Researcher: Which surface does this antibody Fv cover on bacterial heat-shock protein Hsp90?

The target: MKEITQIVQEMISAHSCYQGLKDAGQAYLDSIGTDMEKQAAKKLIEVTEDSVQSIDEVLEFFQSERGKQVFGEETAANLTKQAKEVKAKDGKYCFCPACTAGVELLKRKAEIL

The starting binder: VH: EVQLVQSGAEVKKPGSSVKVSCKASGGTFSFRKYSWVRQAPGQGLEWMGVINPYRGTTNYAQKFQGRVTITADESTSTAYMELSSLRSEDTAVYYCAREKKSFLGISFDYWGQGTLVTVSS VL: NFMLTQPHSVSESPGKTVTISCTRSSGSIRSSSVQWYQQRPGSAPTTVIYEDPGLFSGVPDRFSGSIDSSSNSASLTISGLKTEDEADYYCQSYDNSLGTYVFGGGTKLTVL

Modeller: A mostly helical one, mixing charged and hydrophobic side chains. Every structure and outcome here is computed, and none of these binders has been made or measured. Numbering is sequential along each chain.

Researcher: What does swapping heavy-chain Phe31 to Leu do?

Modeller: The ring lies against target Gly20, Asp23, Ala24, Ala27, Lys43 and Val47. Leucine comes out far behind in the prediction, with no reliable placement of the binder. It probably cannot fill that broad patch.

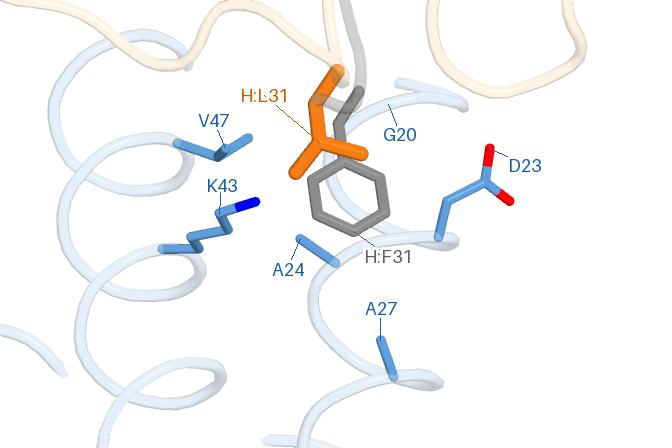
Heavy-chain Phe31 to Leu, with the old side chain gray, the new one orange, and target residues including Ala24, Lys43 and Val47 blue. These views use one predicted model apiece and draw its polar contacts as dashes; the text follows the consensus of the predictions, so the two can differ.

Researcher: And heavy-chain Gly27 to Asn?

Modeller: The glycine only grazes target Glu46. This is a large predicted gain and becomes the working design. Asn27 packs against target Lys43 and hydrogen-bonds to Glu46 through backbone and side chain, taking over from heavy-chain Thr28, which now meets target Val47. The loop seems better seated.

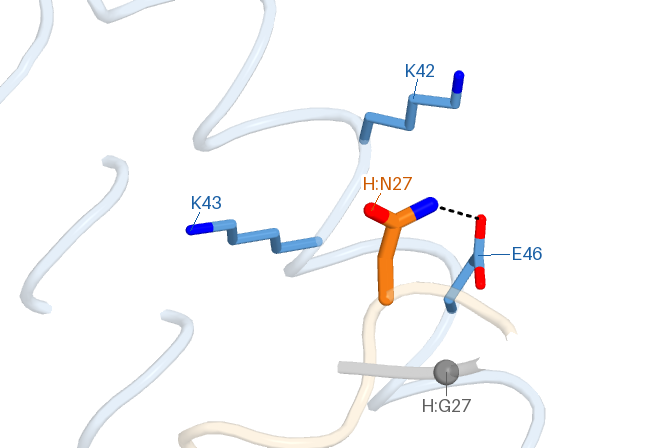
Heavy-chain Gly27 to Asn beside target Lys42, Lys43 and Glu46.

Researcher: What about heavy-chain Phe31 to Val?

Modeller: The ring still covers the patch around target Ala24 and Val47. Valine is predicted to impair binding severely, leaving the complex uncertain. Its short branches likely cannot span the patch.

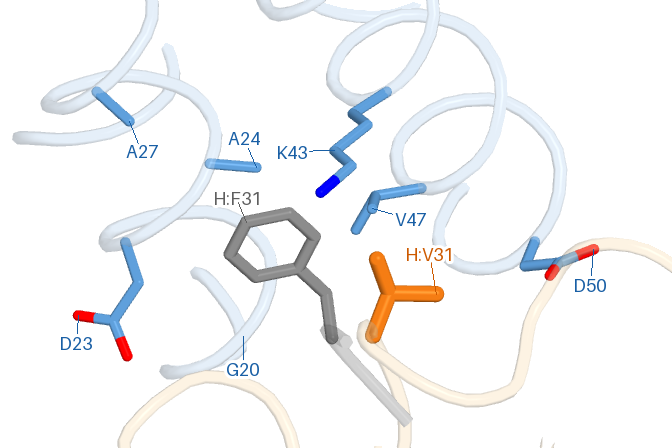
Heavy-chain Phe31 to Val near target Gly20, Ala24 and Val47.

Researcher: Heavy-chain Arg55 to Asn?

Modeller: Arg55 forms a salt bridge with target Asp23. The predicted loss is large, and no dependable structure emerges. Shorter, neutral asparagine presumably cannot replace that charge pairing.

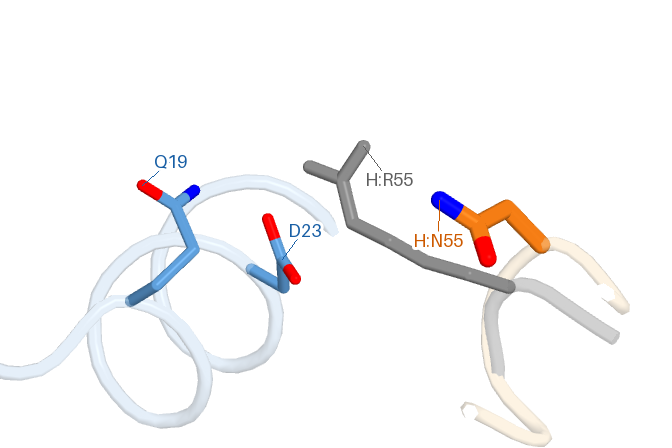
Heavy-chain Arg55 to Asn with target Gln19 and Asp23.

Researcher: Suppose heavy-chain Phe31 to His comes with light-chain Gly54 to Pro.

Modeller: Phe31 occupies its patch, while the Gly54 backbone hydrogen-bonds to target Glu60. The pair falls far behind in the prediction, without a trustworthy binding position. Histidine is more polar and proline restricts the backbone, so either could be responsible.

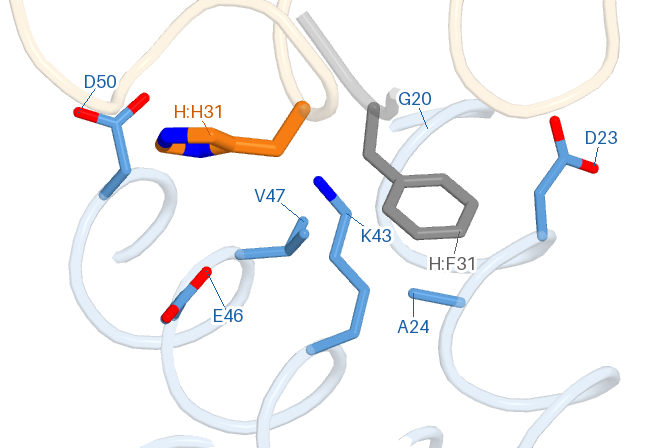
Heavy-chain Phe31 to His among target Asp23, Ala24 and Val47.

Researcher: How about Gly26 to Leu with Phe31 to Leu, both heavy-chain?

Modeller: Gly26 brushes target Glu46, and Phe31 rests on nearby Lys43 and Val47. This trial gives a large predicted loss and no clear contacts. Leu31 did likewise earlier, so it may explain the result without any harm from Leu26.

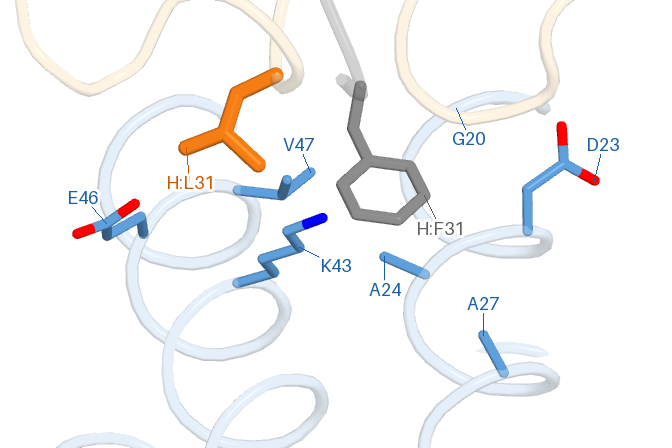
Heavy-chain Phe31 to Leu near target Lys43, Glu46 and Val47.

Researcher: And heavy-chain Phe31 to Tyr plus heavy-chain Phe103 to Tyr?

Modeller: Phe31 sits as before. Phe103 contacts target Gln53, Val58 and Phe61, with a backbone hydrogen bond to Gln53. Together the swaps are predicted to impair binding greatly, and the binder's placement is unresolved. An added hydroxyl may be hard to bury at either site.

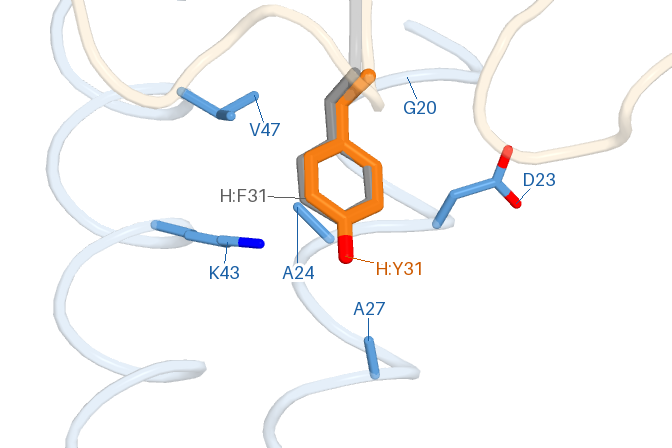
Heavy-chain Phe31 to Tyr beside target Gly20, Ala24 and Ala27.

Researcher: What happens with heavy-chain Arg32 to Tyr?

Modeller: Arg32 makes a salt bridge with target Asp50 and hydrogen bonds with Tyr18 and Ser51. Tyrosine comes out far behind in the prediction, with no credible arrangement. Losing the positive charge beside Asp50 is a likely cause.

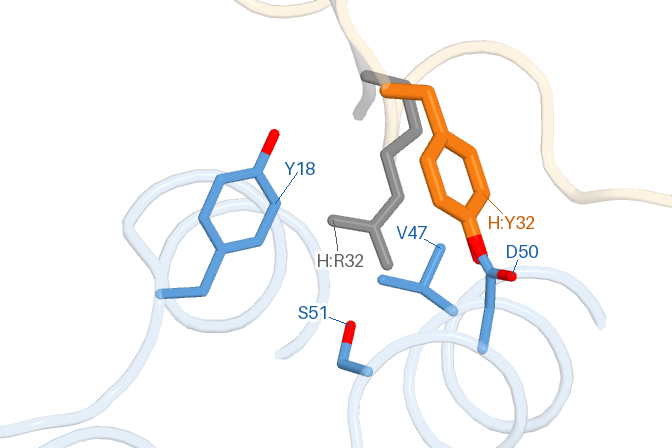
Heavy-chain Arg32 to Tyr, laid onto the earlier design's pose, with target Tyr18, Asp50 and Ser51.

Researcher: Heavy-chain Leu104 to Trp with light-chain Pro53 to Ser?

Modeller: Leu104 touches target Glu57, and Pro53 touches target Glu60. The pair is predicted to improve binding, and both join the working design. Trp104 rests on target Val70, while Ser53 skims target Glu60 and Ser64. Light-chain Glu51 gains contact with target Phe61, though heavy-chain Phe103 loses its backbone hydrogen bond. A hydrophobic partner for position 104 may help, but neither swap is isolated.

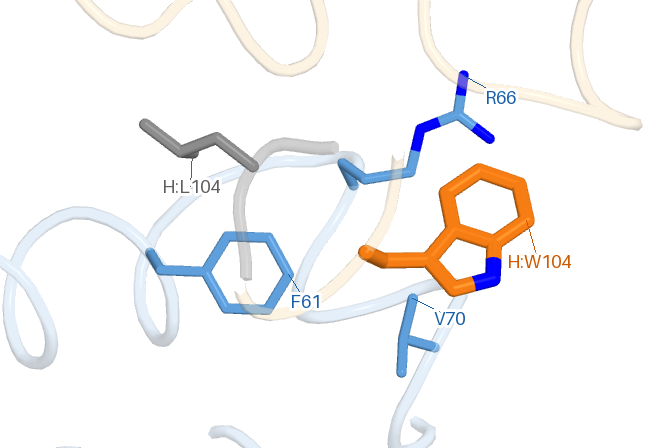
Heavy-chain Leu104 to Trp, the old binder laid onto the new pose, with target Phe61, Arg66 and Val70.

Researcher: What does light-chain Gly54 to Gln do?

Modeller: Gly54 now scarcely reaches target Glu60. The prediction is about level, so glycine stays. Gln54 lies against target Glu60 and Phe61, and other contacts come and go, but they do not explain the unchanged result.

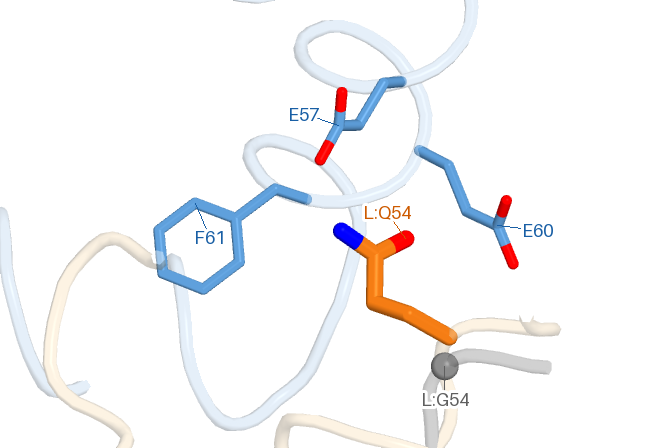
Light-chain Gly54 to Gln beside target Glu57, Glu60 and Phe61.

Researcher: And heavy-chain Arg98 to Asn with light-chain Asp52 to Ser?

Modeller: Both form salt bridges, Arg98 with target Asp50 and Asp52 with target Arg66. A large predicted loss follows, with no convincing complex. Removing either charge pair could account for it.

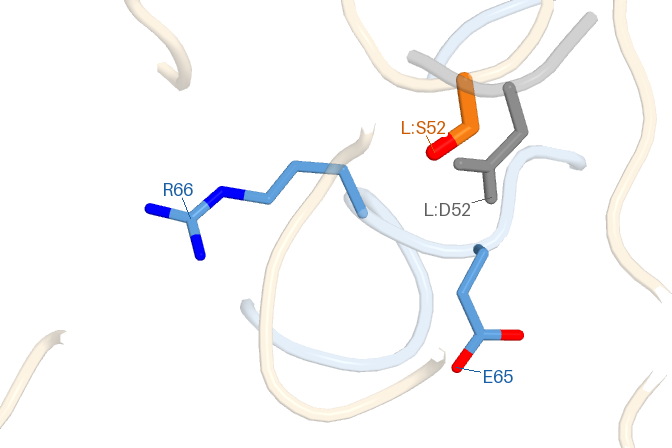
Light-chain Asp52 to Ser near target Glu65 and Arg66.

Researcher: Light-chain Arg30 to Leu?

Modeller: Its backbone hydrogen-bonds to target Arg66 and Gln69, and its side chain to Gln69. Leucine comes out behind in the prediction. It keeps the Arg66 bond and still touches Gln69, but both Gln69 hydrogen bonds vanish, and heavy-chain Trp104 leaves target Val70. Those losses probably outweigh a new backbone bond from light-chain Ile29 to target Arg66.

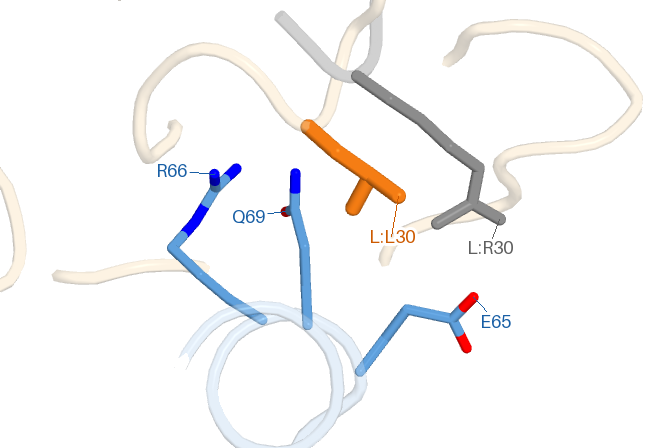
Light-chain Arg30 to Leu with target Glu65, Arg66 and Gln69.

Researcher: What about Arg32 to Tyr with Lys101 to His, both heavy-chain?

Modeller: Both touch target Tyr18. Arg32 also pairs with target Asp50, and Lys101 hydrogen-bonds to target Gln53. The swaps are predicted to impair binding sharply, leaving the geometry in doubt. Given its earlier showing, Tyr32 could suffice, so the effect of His101 is unclear.

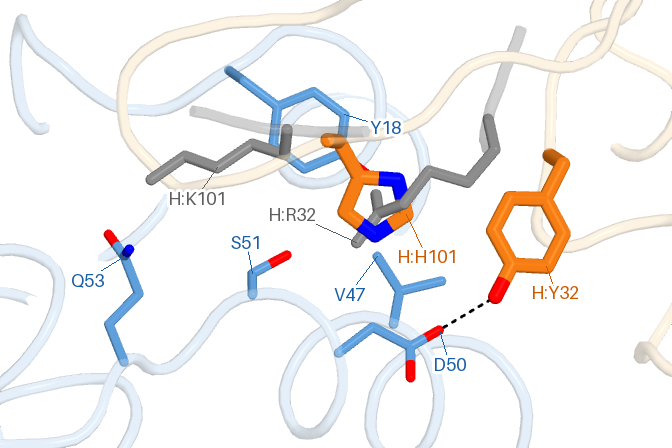
Heavy-chain Lys101 to His and Arg32 to Tyr near target Tyr18, Asp50 and Gln53.

Researcher: And heavy-chain Trp104 to Met with light-chain Gly54 to Gln?

Modeller: Trp104 contacts target Val70, and Gly54 grazes target Glu60. The pair comes out ahead in the prediction and enters the working design. Met104 packs against target Arg66 and Val70. Gln54 meets target Glu60 and Phe61 and hydrogen-bonds to the Glu57 backbone, while heavy-chain Phe103 reaches target Phe71. Since Gln54 alone made little difference, flexible methionine probably helps, by itself or together with it.

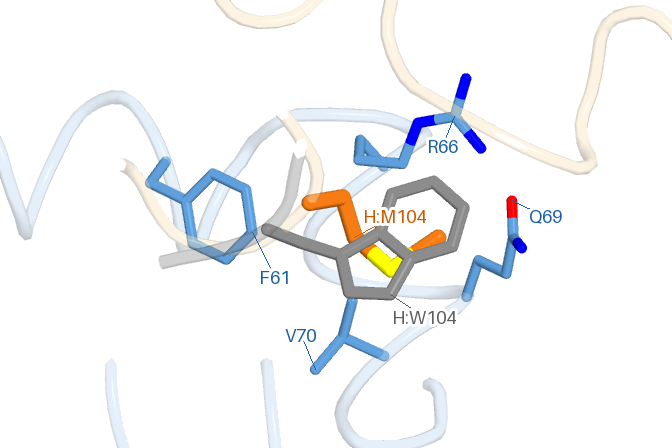
Heavy-chain Trp104 to Met beside target Phe61, Arg66 and Val70.

Researcher: Which design is best overall?

Modeller: The one with heavy-chain Asn27 and Met104 and light-chain Ser53 and Gln54, far ahead of the start in the prediction: VH: EVQLVQSGAEVKKPGSSVKVSCKASGNTFSFRKYSWVRQAPGQGLEWMGVINPYRGTTNYAQKFQGRVTITADESTSTAYMELSSLRSEDTAVYYCAREKKSFMGISFDYWGQGTLVTVSS VL: NFMLTQPHSVSESPGKTVTISCTRSSGSIRSSSVQWYQQRPGSAPTTVIYEDSQLFSGVPDRFSGSIDSSSNSASLTISGLKTEDEADYYCQSYDNSLGTYVFGGGTKLTVL

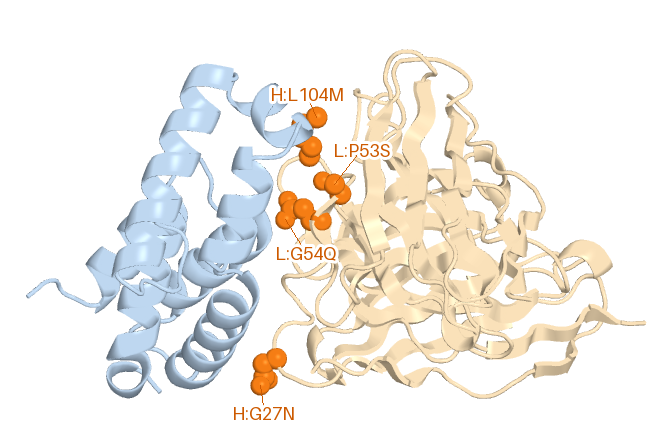
The whole final complex, target pale blue and binder pale orange, with side chains that differ from the start as orange spheres.

Researcher: So what does this target want from a binder?

Modeller: The predictions favor phenylalanine at heavy-chain 31, over target Ala24 and Val47, with complementary charges nearby: heavy-chain Arg32 for target Asp50 and heavy-chain Arg55 for target Asp23. The salt bridges of heavy-chain Arg98 and light-chain Asp52 also look worth keeping, though they are only removed together.

Hydrogen-bonding side chains suit heavy-chain 27 and light-chain 30, facing target Glu46 and Gln69. Heavy-chain Phe103 and Met104, alongside light-chain Gln54, cover the hydrophobic area around target Phe61 and Val70. The predictions argue against smaller aliphatic residues at heavy-chain 31, neutralizing those salt bridges, and assuming that an added contact must help.